Reading the interface of a minibinder against a bacterial toxin

The starting design is a minibinder of 63 residues that lies against its target through an N-terminal loop and the helix that follows. The target is a toxin from Betaproteobacteria, or possibly one domain of it.

Target sequence: MSRVRLRPQAELDILEIWTYIAEDNFAAADRWVDALNDSFALWATQPALGRPRDEVDAGLRSLAFGRYVVFYETLADGIDVIRVLHGSRDVDQAFNR

Starting design: MPRVLSKTARLIARIDIRLERLKTAKGKDRERYEREIDEAFEQIQKDNPERLAEYKAELARRQ

Backbone model:
Amino acid sequence: MSRVRLRPQAELDILEIWTYIAEDNFAAADRWVDALNDSFALWATQPALGRPRDEVDAGLRSLAFGRYVVFYETLADGIDVIRVLHGSRDVDQAFNR
Amino acid sequence: MPRVLSKTARLIARIDIRLERLKTAKGKDRERYEREIDEAFEQIQKDNPERLAEYKAELARRQ
């Protein structure tokens, strides 16, 4: 079974987004994070699917999820989720570049 | 494989949102928020009573 690991900062990113949506609509927030969980599971079966982002950090890859971009690294048996950022976010600032 | 943002974590976050709204809520909105908070506490007590005890201690420290 393919593995999904989350870095602590990725968990915080997701909680922040969930909370932002939940301030307006709890059901929408839950649907959003449930869909994100399903996407993580799917991507873990095809870790090379995302686009390489070596210009940000060596080995980093990204995939779009709605208005967000999920940054991850491959594992031998899945993915390691590093950050989940709004697509308008400055990637260099988020990764302290 | 644990899914990100457990049910208990979401219930706690919902309580925090409602507690903030109670600071200015009136009438039926206040009654609705209070009911929703009570329901969330009851569900956490059922699902994860140890985490609920920790959360209540955290709330008391916020005073």

Binder residues M1, R3, V4 and L5 lie in the loop, which runs across the target's strand residues V4 and L6 and the helices nearby. The binder's first helix covers target W18 and F26, and its R10 pairs with target D30 and D34. All structures and binding effects here are computed rather than measured, and may be mistaken. Each design is made from the best one so far, the incumbent, and compared with it.

Could you help me check whether the M1S version is a better binder than the starting design? Yes, it is predicted to be better. Methionine simply rests against target V4, whereas serine keeps that contact and hydrogen bonds to the backbone of target S2 and V4. These bonds plausibly pin down the end of the loop, outweighing the loss of packing between binder V4 and target N37. M1S is carried forward.

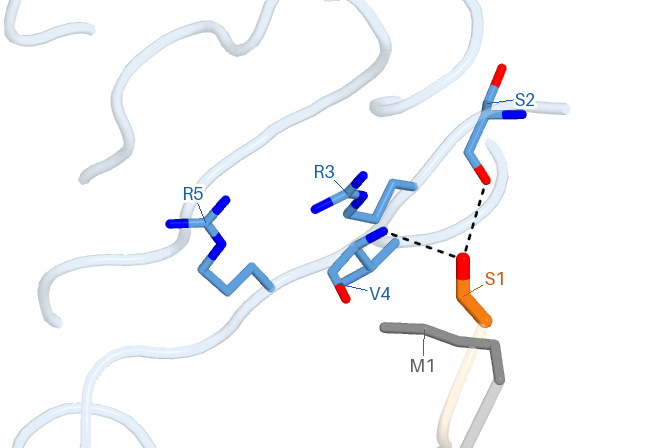
M1S beside target S2, R3, V4 and R5, with the old side chain gray, the new one orange and the target's residues blue. In every panel, a dashed line is a polar contact in that particular model; a bond that most other predictions lack is treated as absent in the text.

Consider E42A. Does it raise, lower or preserve binding? It preserves predicted binding. Binder position 42 is in the second helix, where neither glutamate nor alanine makes a lasting contact with the target. The incumbent stays, with E42.

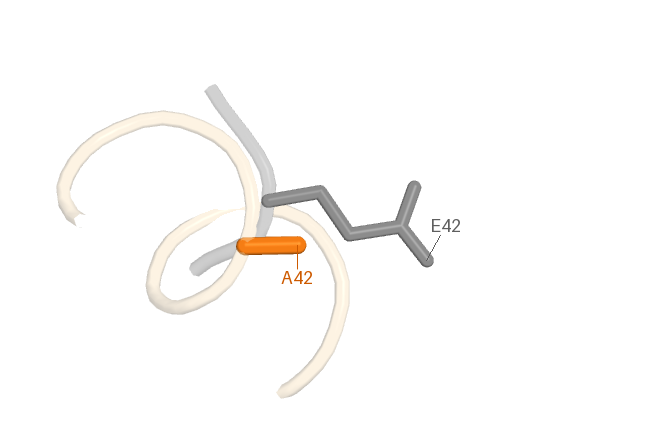
E42A, with no target residue near enough to be drawn.

Does the V4F design gain or lose affinity? It is predicted to lose a great deal. In the binder's loop, valine fits against target L6, E11 and I14 and makes a backbone hydrogen bond to N37. Phenylalanine meets target L6, N37 and F40, giving up E11, I14 and that bond. Binder S1 also lets go of target V4, and binder R3 stops resting on target N37. The ring seems too bulky to sit here without displacing the loop, and a new contact between binder I17 and target T19 does not compensate. Valine stays.

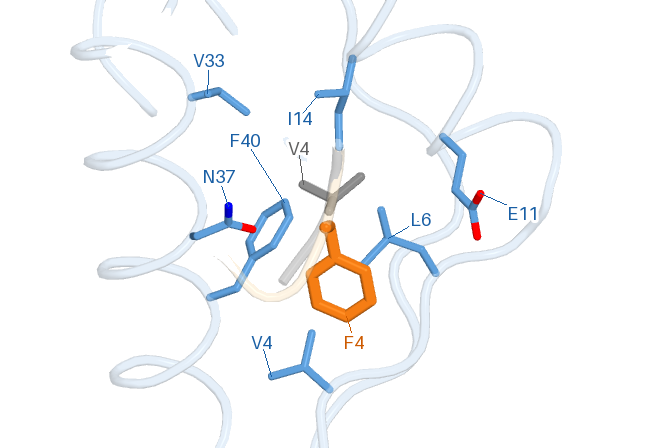
V4F among target V4, L6, E11, I14, N37 and F40.

What happens to binding when the binder carries R10Q? It is expected to deteriorate sharply. From the first helix, arginine lies against target W18 and forms salt bridges with D30 and D34. With glutamine, the binder cannot be placed reliably, so its contacts are unknown. A shorter, neutral side chain cannot form those salt bridges, which is a likely cause. The edit is dropped.

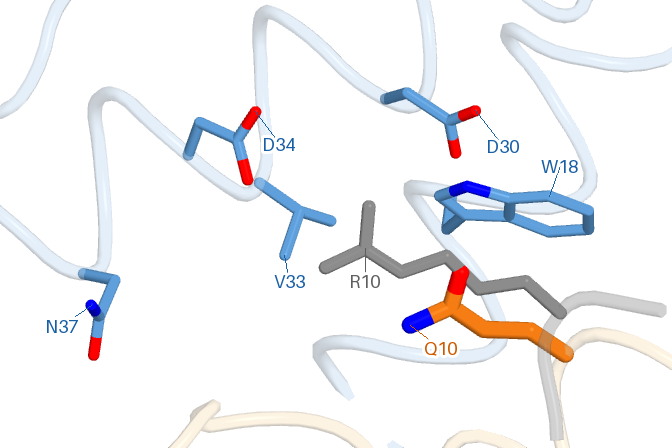
R10Q with target W18, D30, V33, D34 and N37.

Any binding benefit from R10Y? None; it is a large predicted liability. Tyrosine could in principle stack on target W18 and donate a hydrogen bond, but it has no positive charge for the target's aspartates. No dependable bound arrangement emerges, and the incumbent keeps R10.

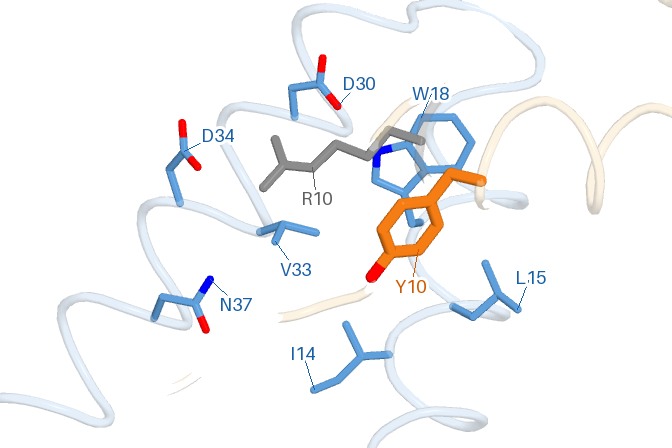
R10Y with target I14, L15, W18, D30 and D34.

Is the R10F version a better binder than the incumbent? No, it is predicted to be far poorer, and its position on the target is again uncertain. Phenylalanine offers target D30 and D34 no polar partner at all. An aromatic ring near target W18 apparently cannot replace the arginine's salt bridges, and the edit is set aside.

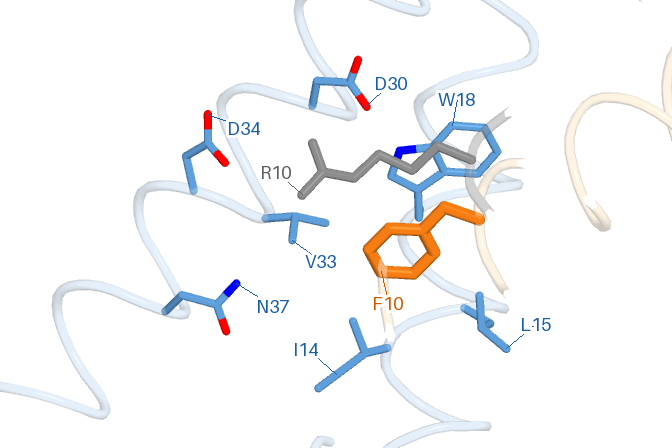
R10F with target W18, D30, V33 and D34.

Consider A13Q. Does it raise, lower or preserve binding? It lowers computed binding. Alanine, in the binder's first helix, sits against target W18, and glutamine reaches target L15 as well. Binder R10 picks up target V33, but binder L5 loses target I14. The longer, polar side chain may crowd a close hydrophobic fit, so touching more of the target need not help. A13 is retained.

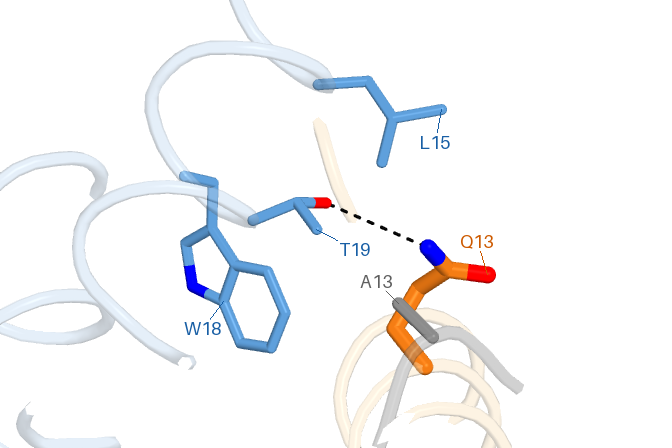
A13Q next to target L15, W18 and T19.

Can you tell me whether S1L gains or loses affinity? It loses predicted affinity. Leucine at the tip of the loop only grazes target A41, and serine's hydrogen bonds to the backbone of target S2 and V4 are gone. Binder R3 also loses its packing against target N37 and its salt bridge with D38. This supports the idea that a small polar residue secures the loop. S1 stays.

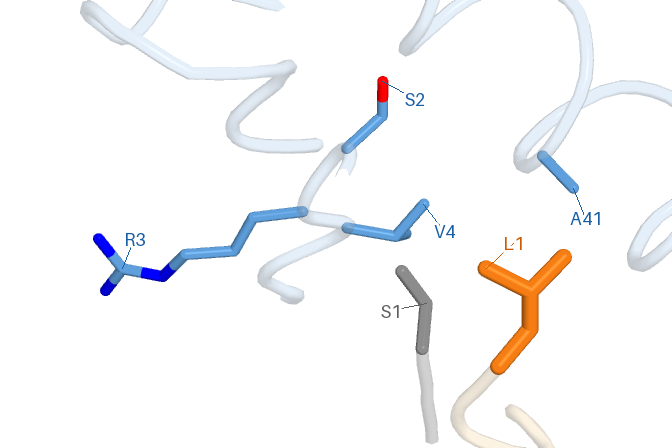
S1L with target S2, R3, V4 and A41.

What happens to binding with R3I? It is predicted to deteriorate. This loop arginine lies along target N37 and pairs with D38, while isoleucine merely brushes N37. Binder S1 comes away from target V4, and binder V4 loses its backbone hydrogen bond to target N37. The loop appears to loosen, at a cost that new contacts from binder R10 to target V33 and from binder R21 to target E23 do not repay. The incumbent is unchanged.

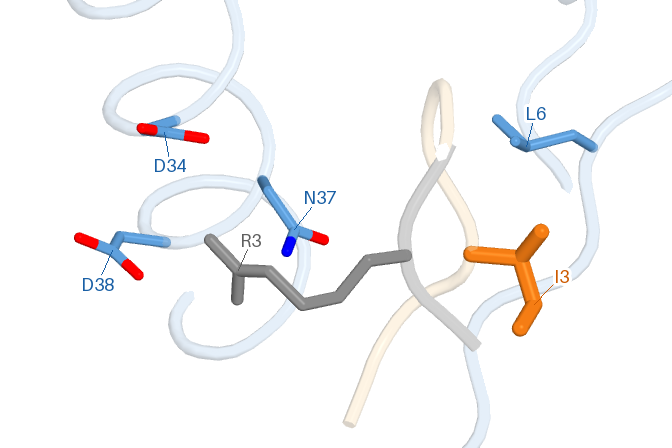
R3I with target L6, D34, N37 and D38.

Any binding benefit from S1R? None; it is a predicted liability. Arginine finds no stable partner where serine bonds to the target's backbone. Binder V4 regains its packing against target N37, but binder R3 loses its hold on target N37 and D38. Like methionine and leucine, arginine may be too large to settle where serine does. The edit is not kept.

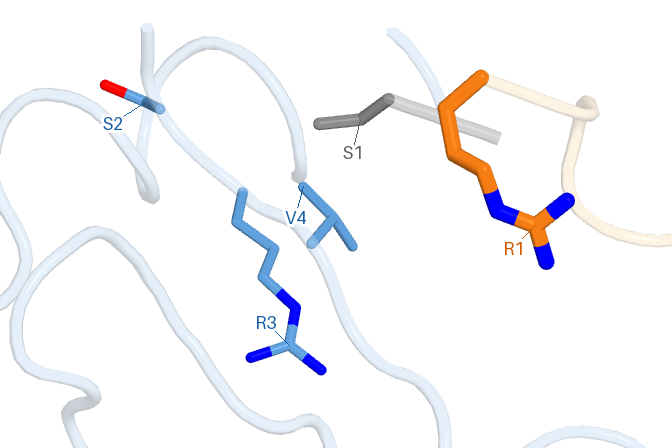
S1R near target S2, R3 and V4.

Would you say the R10I version binds better than the incumbent? No, it is computed to bind far more poorly. There is no trustworthy placement from which to read new contacts. Isoleucine is short, branched and uncharged, so the likely explanation is again the loss of the salt bridges to target D30 and D34. R10 remains.

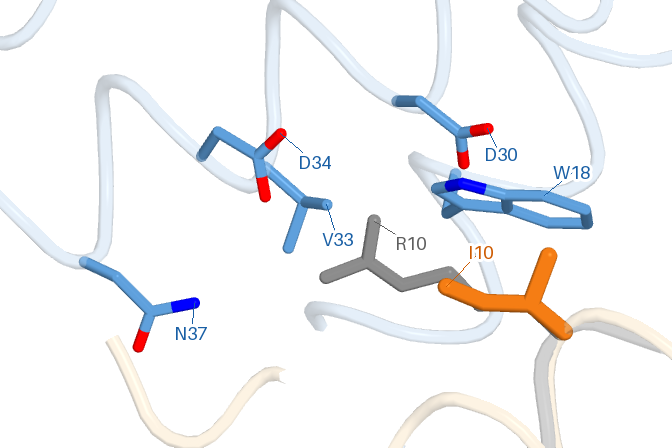
R10I laid onto the earlier design's pose, with target W18, D30, V33, D34 and N37.

Consider R18I. Does it raise, lower or preserve binding? It raises predicted binding greatly. Both arginine and isoleucine touch target F26 from the binder's first helix, while binder I17 now reaches target T19 and binder R21 reaches target F26. The contacts alone hardly explain so large a gain. A compact hydrophobic side chain may suit the aromatic ring better than a flexible, charged one. The incumbent now carries M1S/R18I.

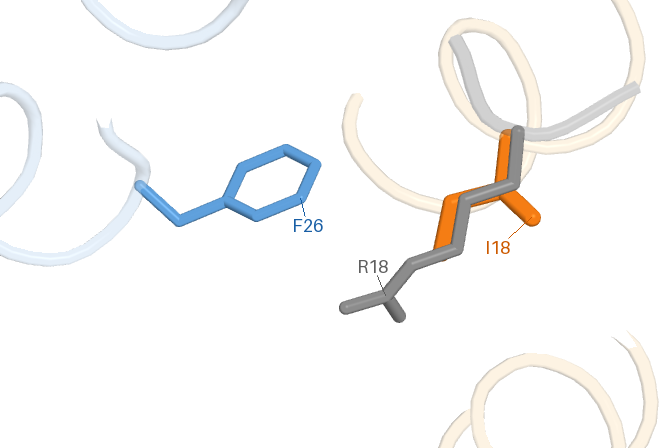
R18I beside target F26.

Does the V4I design gain or lose affinity? It loses heavily in the prediction. Isoleucine keeps target L6 but trades E11 and I14 for L36, N37 and F40, and the backbone hydrogen bond to N37 disappears. Binder R3 also slips off target N37. The shift resembles that of V4F, suggesting that even one extra carbon is too much for valine's niche. V4 is kept.

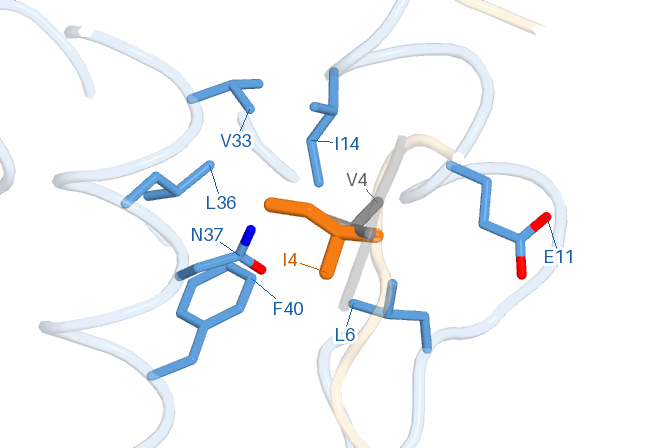
V4I among target L6, E11, I14, L36, N37 and F40.

What happens to binding when the present incumbent carries E42A? It is expected to stay about level. As before, neither side chain engages the target steadily from the second helix, so the edit has little at the interface to alter. It is not carried forward.

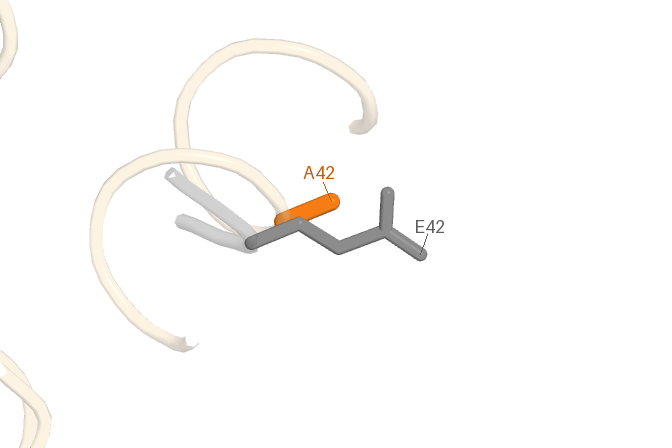
E42A, with no target residue within drawing range.

Any binding benefit from R3F? Yes, a predicted benefit. In this incumbent, binder R3 only leans on target N37, with no steady salt bridge to D38. Phenylalanine nestles among target V4, N37, F40 and A41 and adds a backbone hydrogen bond to N37. Its ring probably covers a largely hydrophobic patch that arginine leaves unused. The incumbent becomes M1S/R3F/R18I.

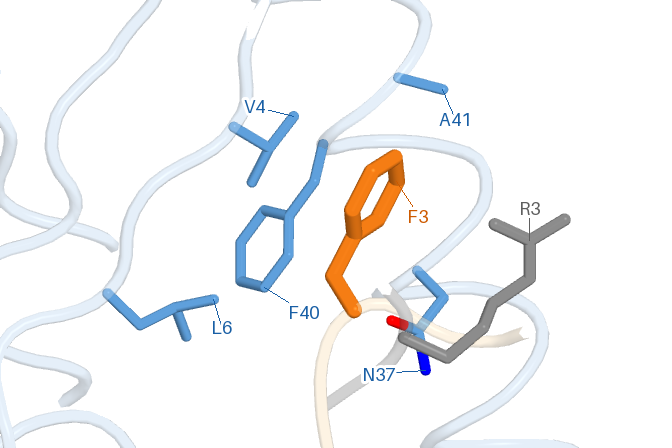
R3F with target V4, L6, N37, F40 and A41.

Could you check whether the F3G version is a better binder than the incumbent? It is not; its predicted binding is far poorer. Glycine keeps only a glancing contact with target N37, losing V4, F40, A41 and the backbone hydrogen bond. Binder I17 also parts from target T19. Removing the side chain presumably uncovers the patch and makes the loop more flexible. F3 stays.

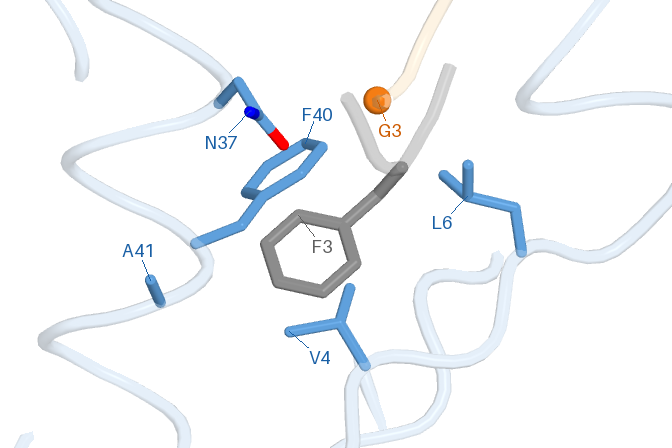
F3G with target V4, L6, N37, F40 and A41.

Consider F3L. Does it raise, lower or preserve binding? It lowers modelled binding sharply. Leucine scarcely reaches target N37 and keeps none of the ring's other contacts, while binder V4 gains packing against target N37 and loses E11. Taken with R3I, this suggests that hydrophobicity alone is insufficient at position 3, and that the reach and flat face of the ring matter. The edit is dropped.

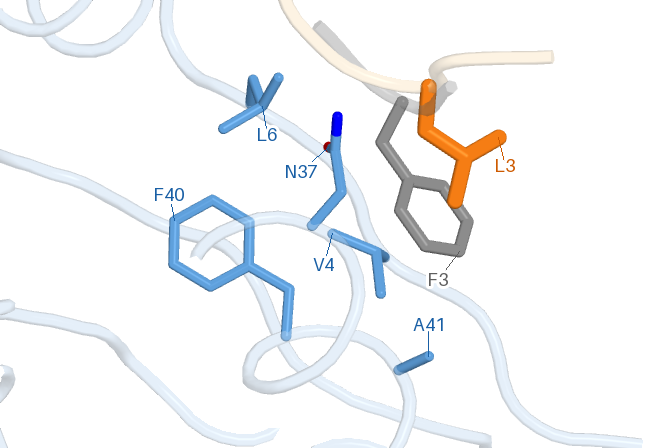
F3L with target V4, L6, N37, F40 and A41.

The best design overall is M1S/R3F/R18I. It is predicted to bind far better than the starting design, and its interface is modelled with confidence.

Final design: SPFVLSKTARLIARIDIILERLKTAKGKDRERYEREIDEAFEQIQKDNPERLAEYKAELARRQ

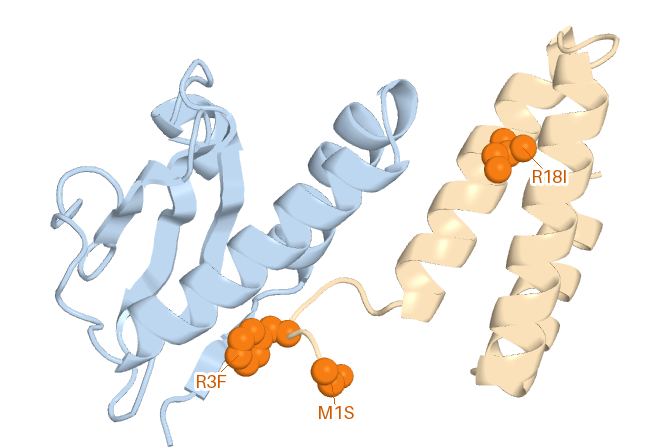
The whole final complex, with the target pale blue, the binder pale orange and the side chains that differ from the start as orange spheres.

What, then, does this target want from a binder? In the binder's loop, the predictions favor a small hydrogen-bonding serine at position 1, a phenylalanine ring at position 3 against target V4, N37, F40 and A41, and valine at position 4 against target L6, E11 and I14. Backbone hydrogen bonds from positions 3 and 4 to target N37 accompany that fit.

In the first helix, they favor arginine at position 10 between target W18 and the acidic D30 and D34, a small alanine at position 13 over W18, and hydrophobic isoleucine at position 18 against F26. Binder L5, R14, I17 and R21 also line the modelled interface, though no edit tests them, and alanine at position 42 makes no evident difference.

The predictions disfavor long side chains at position 1, glycine or aliphatic residues at position 3, and glutamine at position 13. The largest predicted losses come from giving up the ring at position 3, enlarging the valine at position 4, or replacing the arginine at position 10 with an uncharged residue.